# Mutating an antibody Fv against an Actinomycetota transcriptional regulator

The target, a transcriptional regulator from Actinomycetota (possibly one domain of it): MFDTDQYWVQAAPFRALVARFLDLTGLPWPLIARHAGVPPAVVHRLLYGRDGRAPGRIPSDCARRLLAVDETQLVRLARDRYR

The starting Fv (chains numbered sequentially, H: marking heavy, L: light, and unprefixed residues the target's): VH: EVQLQESGAELMKPGASVKISCKATGYTSKDDLIEWIKQRPGHSLEWIGEIHMGYGLPYYNEKVKGKVTFTADASSNTAYMQLSSLTSEDSAVYYCARDDDDSTYWGQGTTLTVSS VL: DIELTQSPATLSVTPGDSVSLSCRASQSVYGYLHWYQQKSHESPRLLIKYADELESGIPSRFSGSGSGTDFTLSINSVETEDFGVYFCQQDYGLSYTFGGGTKLDIK

Backbone model:
């Protein structure tokens, strides 16, 4: 794992990834965030921005956690709630 | 232009339960999260948890599991927090707050006093 | 939980002084650190969001800085209306936490 240094990565791919999770599952965004182990504040800012401005960057730790999400597990979670 | 109005002060006996309400007026969204925060005299603010208004989806601070239940009535834009098995440690001011795109709004606080 | 340590606990100043309040996190919160003011018998009021973004309606004498673990709230030329308790709050953790507060007293 990197580093004692914090770093930021470009947000746009991860905004698209979260949007895909939402579209694929119909789950509420806070559940997506917590399932990924990503703070809801990070996901909220990513999706909705602030003052009409989306963030250009997200924390690298959050990016890794979003990439690690198994879409098959998300779909199962959505199906279980739909029961 | 959002306002959060909490229910009035409560004086309760140990062992009882209480339900505090938080009504949002003005612009609201079903994607809103309502946060609940506790402040005991002489202590810092403590996050209790949150509820997603549209889905009624709660998330609790692990430290309060079993003590607290959140519910929501999206049609009236009202969130509720129920505290059970009250003790003197539950005496505090309880705030609701709305986590919004642009700002954070706080209710006026509900003072709960639990006395023997 | 991510612990937030605020210092000093109390700061006594004369109106017109400039002050800096510290908030230190036990682990990185990146920029997910916010500052509130609370006056006696009032709800907290958000001053600064995301470390350095001044809220609408908050006087420009307030500013924030910092990233990662070390954060500062600065008040340039304190006014009598500024006394009260200042809290930092983080929402990078899965559980949100607040600092213990800094009480700003007027000499």
């Amino acid at each position: 794992m990197f580093d004692t240094d914090q770093y930021w990565v470009q947000a746009a791919p991860f905004r698209a990834l979260v949007a895909r999770f939402l579209d694929l599952t119909g789950l509420p965004w806070p559940l997506i965030a917590r399932h990924a182990g990503v703070p809801p504040a990070v996901v909220h800012r990513l999706l909705y921005g602030r003052d009409g401005r989306a963030p250009g960057r997200i924390p690298s730790d959050c990016a890794r956690r979003l990439l690690a999400v198994d879409e098959t597990q998300l779909v199962r979670l959505a199906r279980d709630r739909y029961r | 232009e959002v306002q959060l109005q909490e229910s009035g002060a409560e004086l309760m006996k140990p062992g009882a339960s209480v339900k505090i309400s938080c009504k949002a007026t003005g612009y609201t969204s079903k994607d809103d999260l309502i946060e609940w925060i506790k402040q005991r005299p002489g202590h810092s603010l403590e996050w209790i948890g949150e509820i997603h208004m549209g889905y009624g989806l709660p998330y609790y601070n692990e430290k309060v599991k079993g003590k607290v239940t959140f519910t929501a009535d999206a049609s009236s834009n009202t969130a509720y927090m129920q505290l059970s098995s009250l003790t003197s440690e539950d005496s505090a001011v309880y705030y609701c707050a709305r986590d919004d795109d642009d700002s954070t709004y706080w209710g006026q606080g509900t003072t709960l006093t639990v006395s023997s | 939980d991510i612990e937030l340590t605020q210092s000093p606990a109390t700061l006594s100043v004369t109106p017109g002084d400039s002050v800096s309040l510290s908030c230190r996190a036990s682990q990185s919160v990146y920029g997910y650190l916010h500052w509130y003011q609370q006056k006696s018998h009032e709800s907290p009021r958000l001053l600064i969001k995301y470390a350095d973004e001044l809220e609408s309606g908050i006087p420009s004498r307030f500013s924030g800085s910092g990233s990662g673990t070390d954060f500062t709230l600065s008040i340039n030329s304190v006014e009598t209306e500024d006394f009260g308790v200042y809290f930092c709050q983080q929402d990078y953790g899965l559980s949100y936490t607040f600092g213990g507060g800094t009480k700003l007293d007027i000499k």

Every structure and binding outcome here is a computed prediction, not a measurement.

## 1. L:p.Leu94Asp

The mutation L:p.Leu94Asp left predicted affinity about where it was. In CDR-L3, L:Leu94 had hydrogen-bonded to Arg34 through its backbone. Aspartate might have paired with that arginine, but only grazed it. The starting Fv remained the parent sequence.

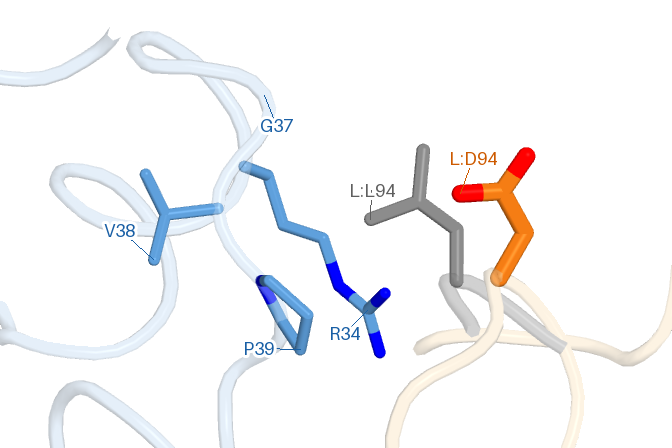
L:p.Leu94Asp near Arg34, Gly37 and Pro39, with the old side chain gray, the new one orange and target residues blue. Each close-up shows one of several predicted models, with close polar atoms joined by dashes; the text follows the consensus of the predictions, so the two can differ.

## 2. H:p.His52Arg and H:p.Tyr55Ser

For the variant with H:p.His52Arg and H:p.Tyr55Ser, predicted affinity fell sharply. Both CDR-H2 rings had rested against Pro28, with H:His52 also reaching Pro30 and H:Tyr55 hydrogen-bonding to the Gly26 backbone. The variant could not be placed reliably, so lost ring-to-proline contact was only a plausible cause.

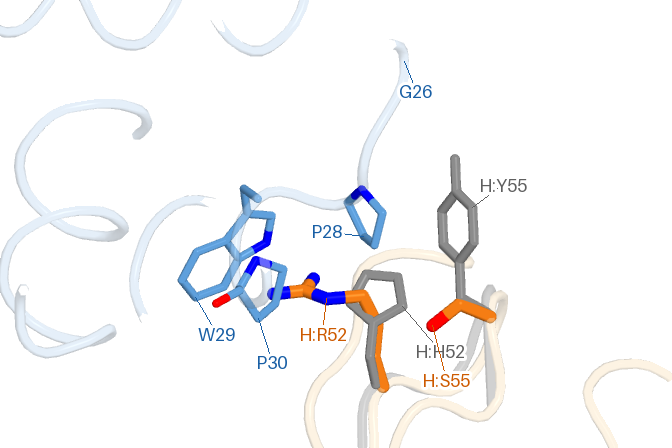
H:p.His52Arg and H:p.Tyr55Ser laid onto the parent's pose, near Gly26, Pro28, Trp29 and Pro30.

## 3. L:p.Tyr50Arg

Following L:p.Tyr50Arg, the modelled complex showed impaired binding. L:Tyr50, in CDR-L2, had lain against Arg45 and Arg50. Arginine still touched both, but brought a positive charge close to theirs. Repulsion probably outweighed a new contact between L:Leu94 and Gly37.

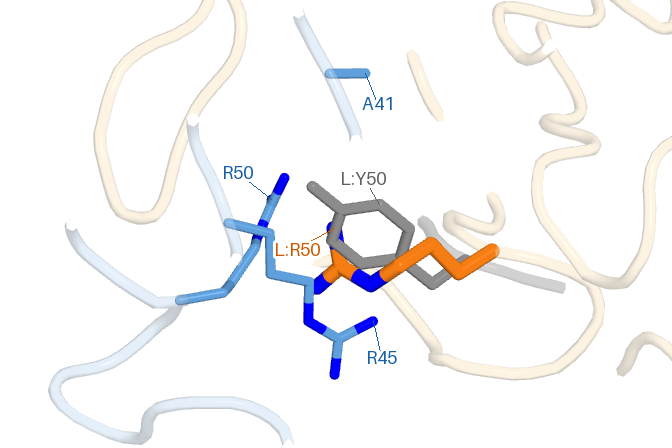
L:p.Tyr50Arg beside Ala41, Arg45 and Arg50.

## 4. H:p.His52Phe and L:p.Tyr30His

The binder bearing H:p.His52Phe and L:p.Tyr30His was predicted to engage the target less tightly than the parent sequence. H:His52 had met Pro28 and Pro30, while L:Tyr30 in CDR-L1 had covered Gln6, Trp8 and Pro59 and hydrogen-bonded to Asp61. Histidine may have been too small for that patch, but the modelled position was too uncertain to tell.

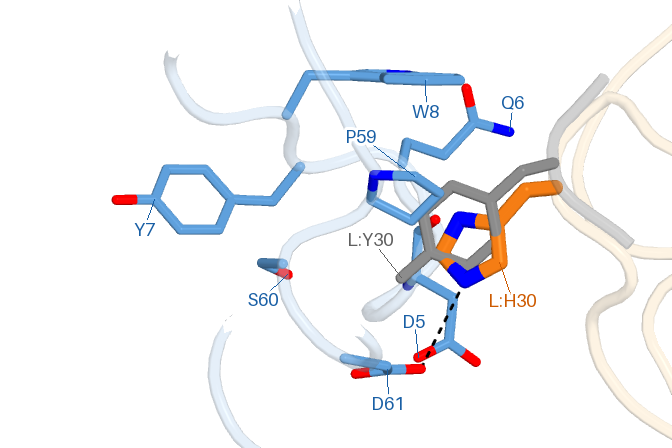
L:p.Tyr30His near Gln6, Trp8, Pro59 and Asp61.

## 5. L:p.Ser28Asp, L:p.Tyr92His and L:p.Leu94Ile

What L:p.Ser28Asp, L:p.Tyr92His and L:p.Leu94Ile did together was greatly reduce predicted binding. L:Ser28 had hydrogen-bonded to Gln6, and L:Leu94 to Arg34. L:Tyr92, in CDR-L3, had nestled among Pro39, Val42, Pro59 and Cys62, a largely nonpolar patch likely to suit a smaller, more polar ring poorly. No dependable binding arrangement emerged, and the mutations' effects could not be separated.

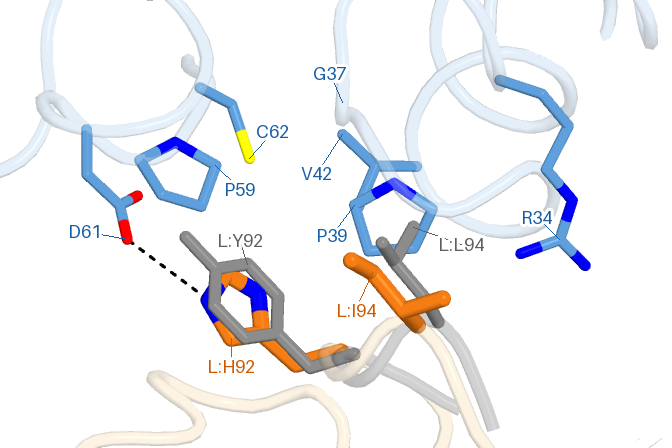
L:p.Tyr92His and L:p.Leu94Ile near Arg34, Pro39, Val42, Pro59 and Cys62.

## 6. L:p.Asp91Phe

The mutation L:p.Asp91Phe improved predicted affinity. Both side chains at this CDR-L3 position touched Ala41, whose methyl group offers nothing to a charge, so a nonpolar ring was plausibly the better neighbor.

Contacts also shifted elsewhere. H:Asp31 switched its hydrogen bond from Tyr48 to Trp29, H:Tyr55 gave up its bond to Gly26 and reached Pro30, H:Leu33 left Trp29, and L:Tyr30 bonded to Ser60. This design became the parent sequence.

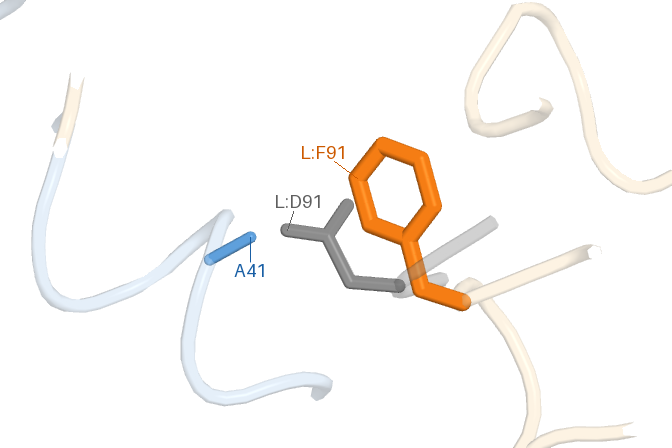
L:p.Asp91Phe next to Ala41.

## 7. H:p.Asp102Gln and L:p.Tyr50Trp

For the variant with H:p.Asp102Gln and L:p.Tyr50Trp, predicted affinity dropped. In CDR-H3, glutamine replaced an unfavorable approach between H:Asp102 and Asp51 with a hydrogen bond. Tryptophan touched Arg45 as well as Arg50, where the parent's tyrosine met only Arg50. Both changes looked helpful, so the contacts did not explain the loss.

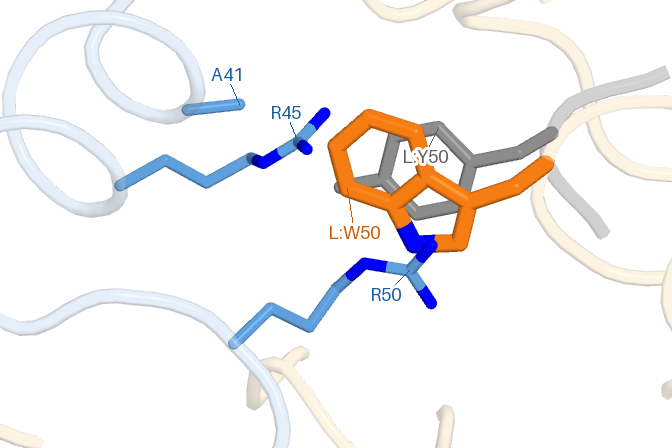
L:p.Tyr50Trp beside Ala41, Arg45 and Arg50.

## 8. H:p.Leu57Ser, L:p.Phe91Val and L:p.Tyr92Val

Following H:p.Leu57Ser, L:p.Phe91Val and L:p.Tyr92Val, the modelled complex showed severely impaired binding. H:Ser57, in CDR-H2, kept leucine's contact with Leu31, lost Pro28 and hydrogen-bonded to Arg81. L:Val91 still met Ala41, but L:Val92 only skimmed the patch around Pro39 and Pro59 that tyrosine had filled. Shrinking three side chains probably sacrificed too much nonpolar contact.

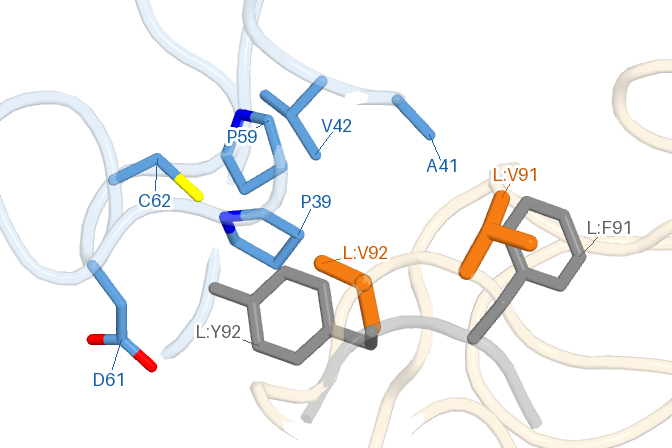
L:p.Phe91Val and L:p.Tyr92Val near Pro39, Ala41, Val42, Pro59 and Cys62.

## 9. L:p.Tyr30Ile

The binder bearing L:p.Tyr30Ile was predicted to hold the target less tightly than the parent sequence. Isoleucine preserved the contacts with Gln6, Trp8 and Pro59, but could not make tyrosine's hydrogen bond to Ser60. Although L:Tyr92 gained a bond to Asp61, the result suggested that this site favored a large ring with a polar tip.

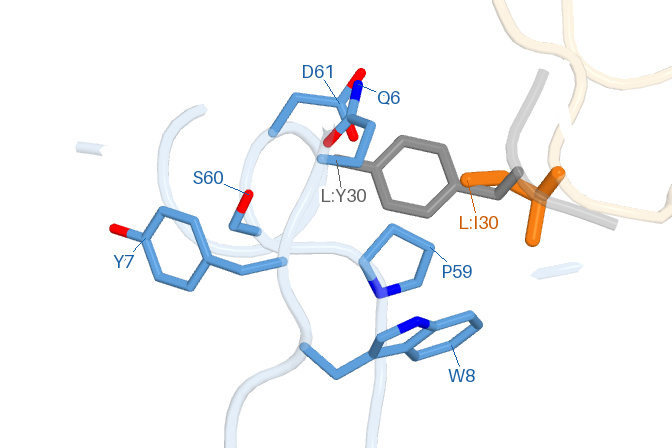
L:p.Tyr30Ile near Gln6, Trp8, Pro59 and Ser60.

## 10. H:p.Ile34Met, H:p.His52Phe and L:p.Phe91Asp

What H:p.Ile34Met, H:p.His52Phe and L:p.Phe91Asp did was reduce predicted binding. Neither residue at H:34, in CDR-H1, made lasting target contact. H:Phe52 met Pro28 and Pro30, where the parent's histidine met Trp29 and Pro30. Aspartate's return beside Ala41 was the likeliest cause, since it reversed design 6, and that design's new bonds to Trp29 and Ser60 disappeared.

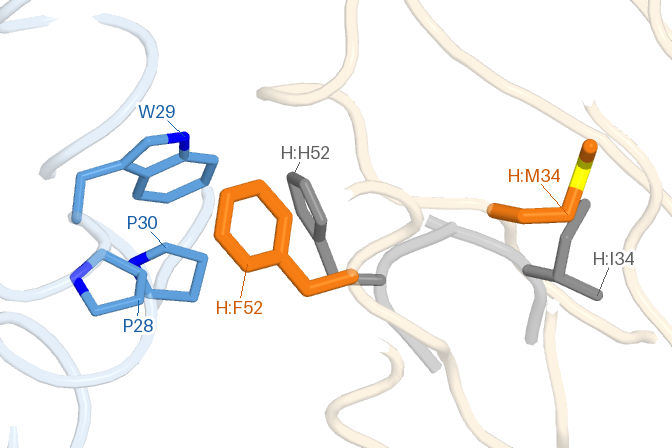
H:p.His52Phe and H:p.Ile34Met, with Pro28, Trp29 and Pro30.

## 11. H:p.Asp32Tyr and L:p.Ser28Thr

The pair H:p.Asp32Tyr and L:p.Ser28Thr raised predicted affinity. In CDR-L1, threonine retained serine's hydrogen bond to Gln6 and also nestled against it, plausibly helped by the extra methyl group. H:32, in CDR-H1, had no persistent target contact before or after, while H:Asp101 newly leaned on Arg50. Neither mutation could be credited alone, and both entered the parent sequence.

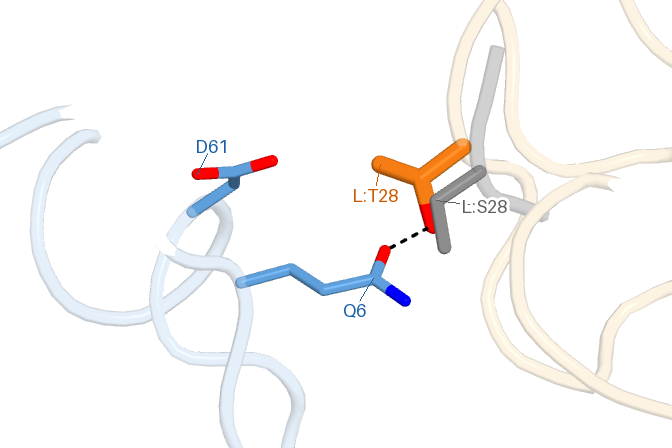
L:p.Ser28Thr near Gln6 and Asp61.

## 12. L:p.Tyr30Glu and L:p.Tyr50Arg

For the variant with L:p.Tyr30Glu and L:p.Tyr50Arg, predicted affinity fell steeply, and the binder shifted on the target. L:Tyr30 had covered Gln6, Tyr7, Trp8 and Pro59 and bonded to Ser60 and Asp61. Glutamate abandoned that patch for a salt bridge with Arg45. L:Arg50 lost tyrosine's hold on Arg45 and scarcely reached the target's Arg50. The new salt bridge apparently could not replace the two aromatic anchors.

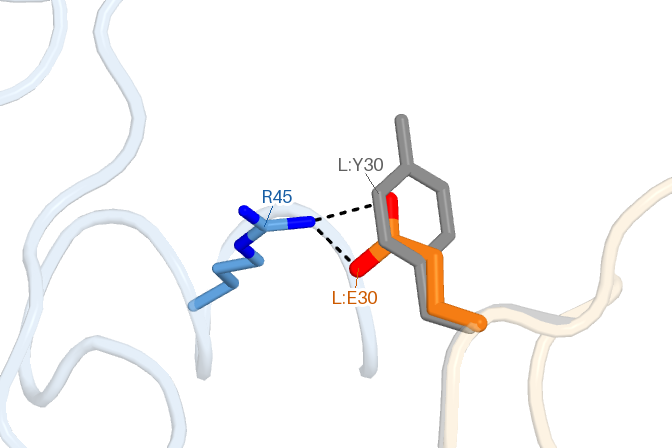
L:p.Tyr30Glu near Arg45, with the old binder laid onto the new pose.

## 13. H:p.Glu50Phe and H:p.Tyr55Val

Following H:p.Glu50Phe and H:p.Tyr55Val, predicted binding was greatly impaired. In CDR-H2, H:Glu50 had formed a salt bridge with Arg34, and H:Tyr55 had covered Pro28 and Pro30. Phenylalanine cannot form that bridge and valine has less reach, so either might have mattered. The model gave no trustworthy placement to check this against.

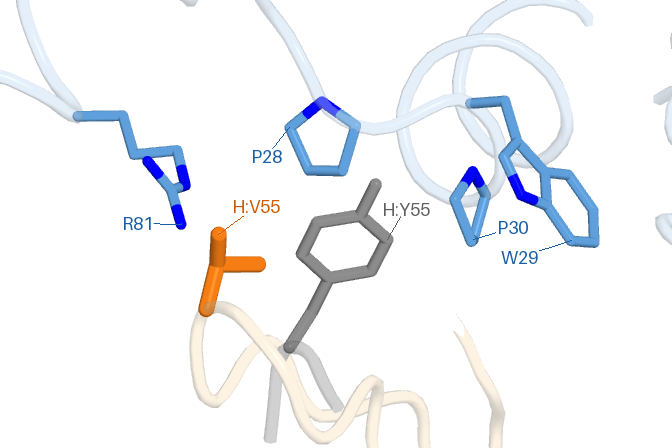
H:p.Tyr55Val near Pro28, Trp29, Pro30 and Arg81.

## 14. H:p.Tyr55Phe and H:p.Asp101Asn

The binder bearing H:p.Tyr55Phe and H:p.Asp101Asn was predicted to engage the target about as tightly as the parent sequence. Phenylalanine kept both proline contacts, suggesting that the ring mattered more than the hydroxyl. In CDR-H3, H:Asn101 lost aspartate's salt bridge to Arg45 and backbone bond to Arg50, but stayed against Arg50 and bonded to His44, perhaps compensating. Neither mutation was kept.

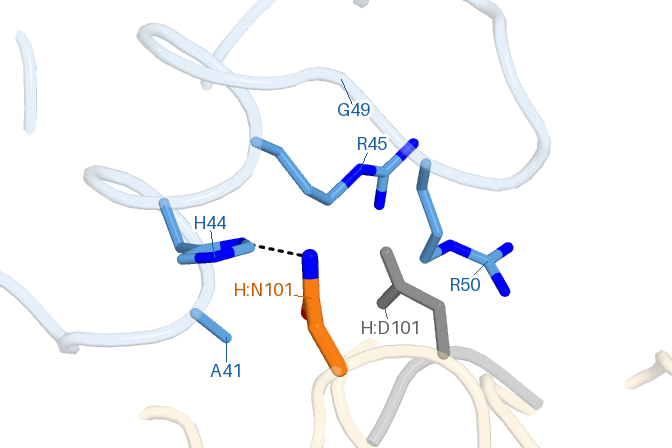
H:p.Asp101Asn near His44, Arg45 and Arg50.

## 15. H:p.Ser103Gly

What H:p.Ser103Gly did was leave predicted binding essentially as it was. Neither residue at this CDR-H3 position consistently touched the target. Nearby, H:Asp101 lost its backbone bond to Arg50 and approached Asp51, while L:Lys49 moved away from the like-charged Arg50. These shifts may have offset each other, and the parent sequence stood.

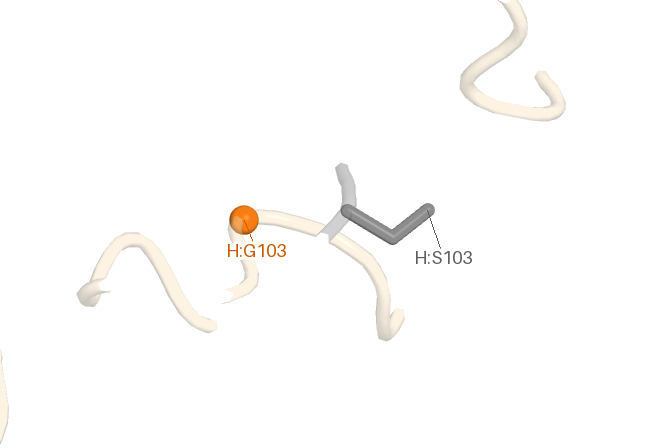
H:p.Ser103Gly, with no target residue close enough to draw.

## 16. H:p.Tyr55Gln and L:p.Lys49Asp

The pair H:p.Tyr55Gln and L:p.Lys49Asp weakened predicted affinity. At framework position L:49, aspartate turned repulsion from Arg50 into a salt bridge. However, L:Glu53 came close to the like-charged Asp51, and L:Tyr50 lost its bond to Arg45. H:Gln55 kept Pro28 and bonded to Arg81, but lost Pro30. The new polar contacts seemingly did not repay the missing ring and these disturbances.

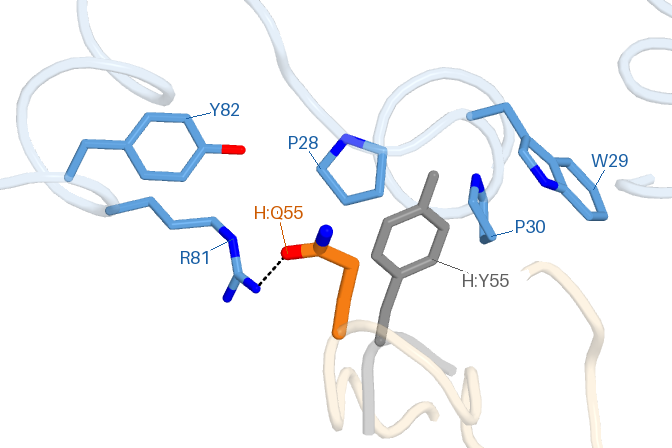
H:p.Tyr55Gln near Pro28, Pro30 and Arg81.

## 17. H:p.Lys30Arg, H:p.Ser103Gly and L:p.Tyr96Arg

For the variant with H:p.Lys30Arg, H:p.Ser103Gly and L:p.Tyr96Arg, predicted affinity rose. None of the new residues, in CDR-H1, CDR-H3 and CDR-L3 respectively, held a stable target contact, and of the old ones only L:Tyr96 had brushed Arg34 and Pro40.

The effect was probably indirect: H:Asp31 gained a hydrogen bond and close contact with Tyr48, and H:Asp102 no longer crowded Asp51. Glycine alone had made little difference in design 15, pointing to one or both arginines or to the combination. All three joined the parent sequence.

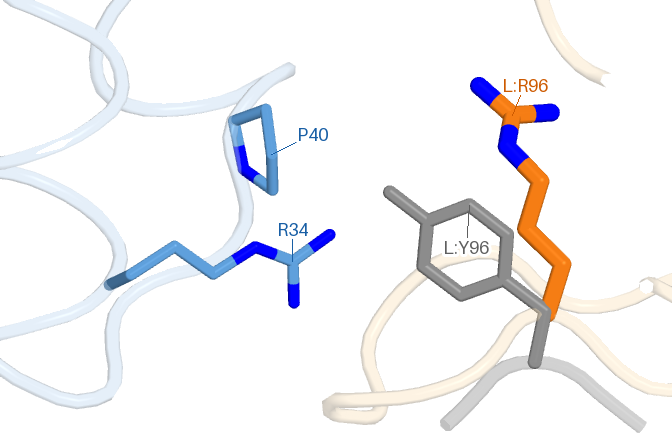
L:p.Tyr96Arg near Arg34 and Pro40.

## 18. H:p.Asp101Gln and L:p.Glu53Asp

Following H:p.Asp101Gln and L:p.Glu53Asp, the modelled complex showed weaker binding. H:Asp101 had formed salt bridges with Arg45 and Arg50, whereas glutamine turned to hydrogen-bond with His44. In CDR-L2, L:Asp53 kept glutamate's bridge to Arg50 but sat near Asp51. Since asparagine at H:101 had been tolerated in design 14, lost charge alone was a doubtful explanation. Leaving Arg50, or repulsion from Asp51, may have contributed.

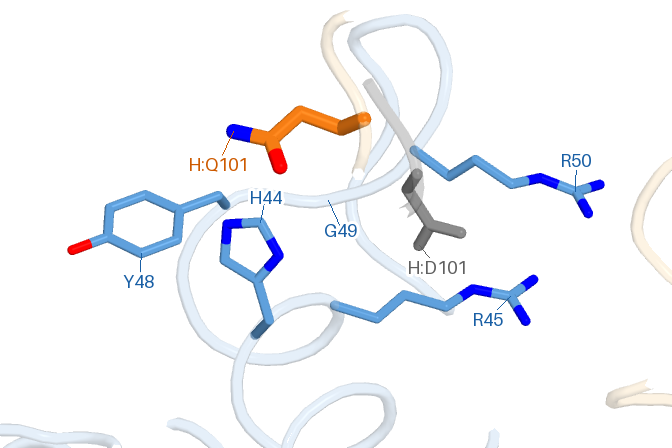
H:p.Asp101Gln near His44, Arg45 and Arg50.

## What the predictions favor against this target

Design 17 was the best overall, with a confidently modelled interface and far stronger predicted binding than the starting Fv. It carried H:p.Lys30Arg, H:p.Asp32Tyr, H:p.Ser103Gly, L:p.Ser28Thr, L:p.Asp91Phe and L:p.Tyr96Arg.

Its sequence: VH: EVQLQESGAELMKPGASVKISCKATGYTSRDYLIEWIKQRPGHSLEWIGEIHMGYGLPYYNEKVKGKVTFTADASSNTAYMQLSSLTSEDSAVYYCARDDDDGTYWGQGTTLTVSS VL: DIELTQSPATLSVTPGDSVSLSCRASQTVYGYLHWYQQKSHESPRLLIKYADELESGIPSRFSGSGSGTDFTLSINSVETEDFGVYFCQQFYGLSRTFGGGTKLDIK

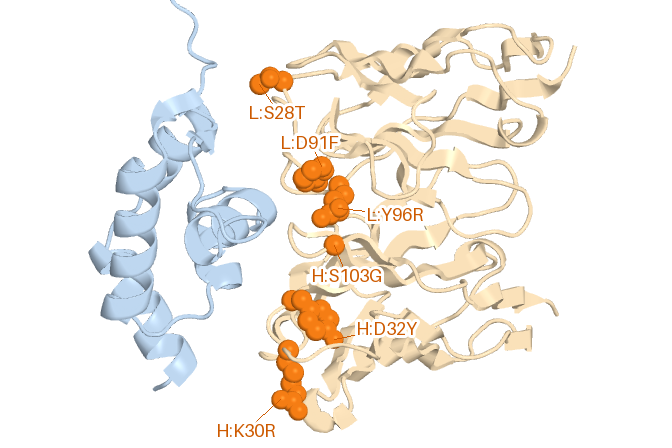
The final complex, with the target pale blue, the binder pale orange and the side chains that differ from the start as orange spheres.

The predictions favored large aromatic side chains on the target's proline-bearing patches: tyrosine at L:30 by Trp8, Pro59 and Ser60, tyrosine at L:92 by Pro39, Pro59 and Cys62, and tyrosine or phenylalanine at H:55 over Pro28 and Pro30, alongside H:His52 and H:Leu57. Beside Ala41, phenylalanine at L:91 was preferred to aspartate, the only gain traced to a single mutation.

Around the target's arginines, the best model paired H:Glu50 with Arg34, H:Asp101 with Arg45 and Arg50, and L:Glu53 with Arg50, with neutral L:Tyr50 against Arg45 and Arg50. Hydrogen bonds from H:Asp31 to Trp29 and Tyr48, and L:Thr28 resting against Gln6, added to the interface.

The predictions argued against a positive charge at L:50, against acids close to Asp51, and against giving up aromatic contacts for new salt bridges or hydrogen bonds. Most of these preferences were inferred from mutations made in combination.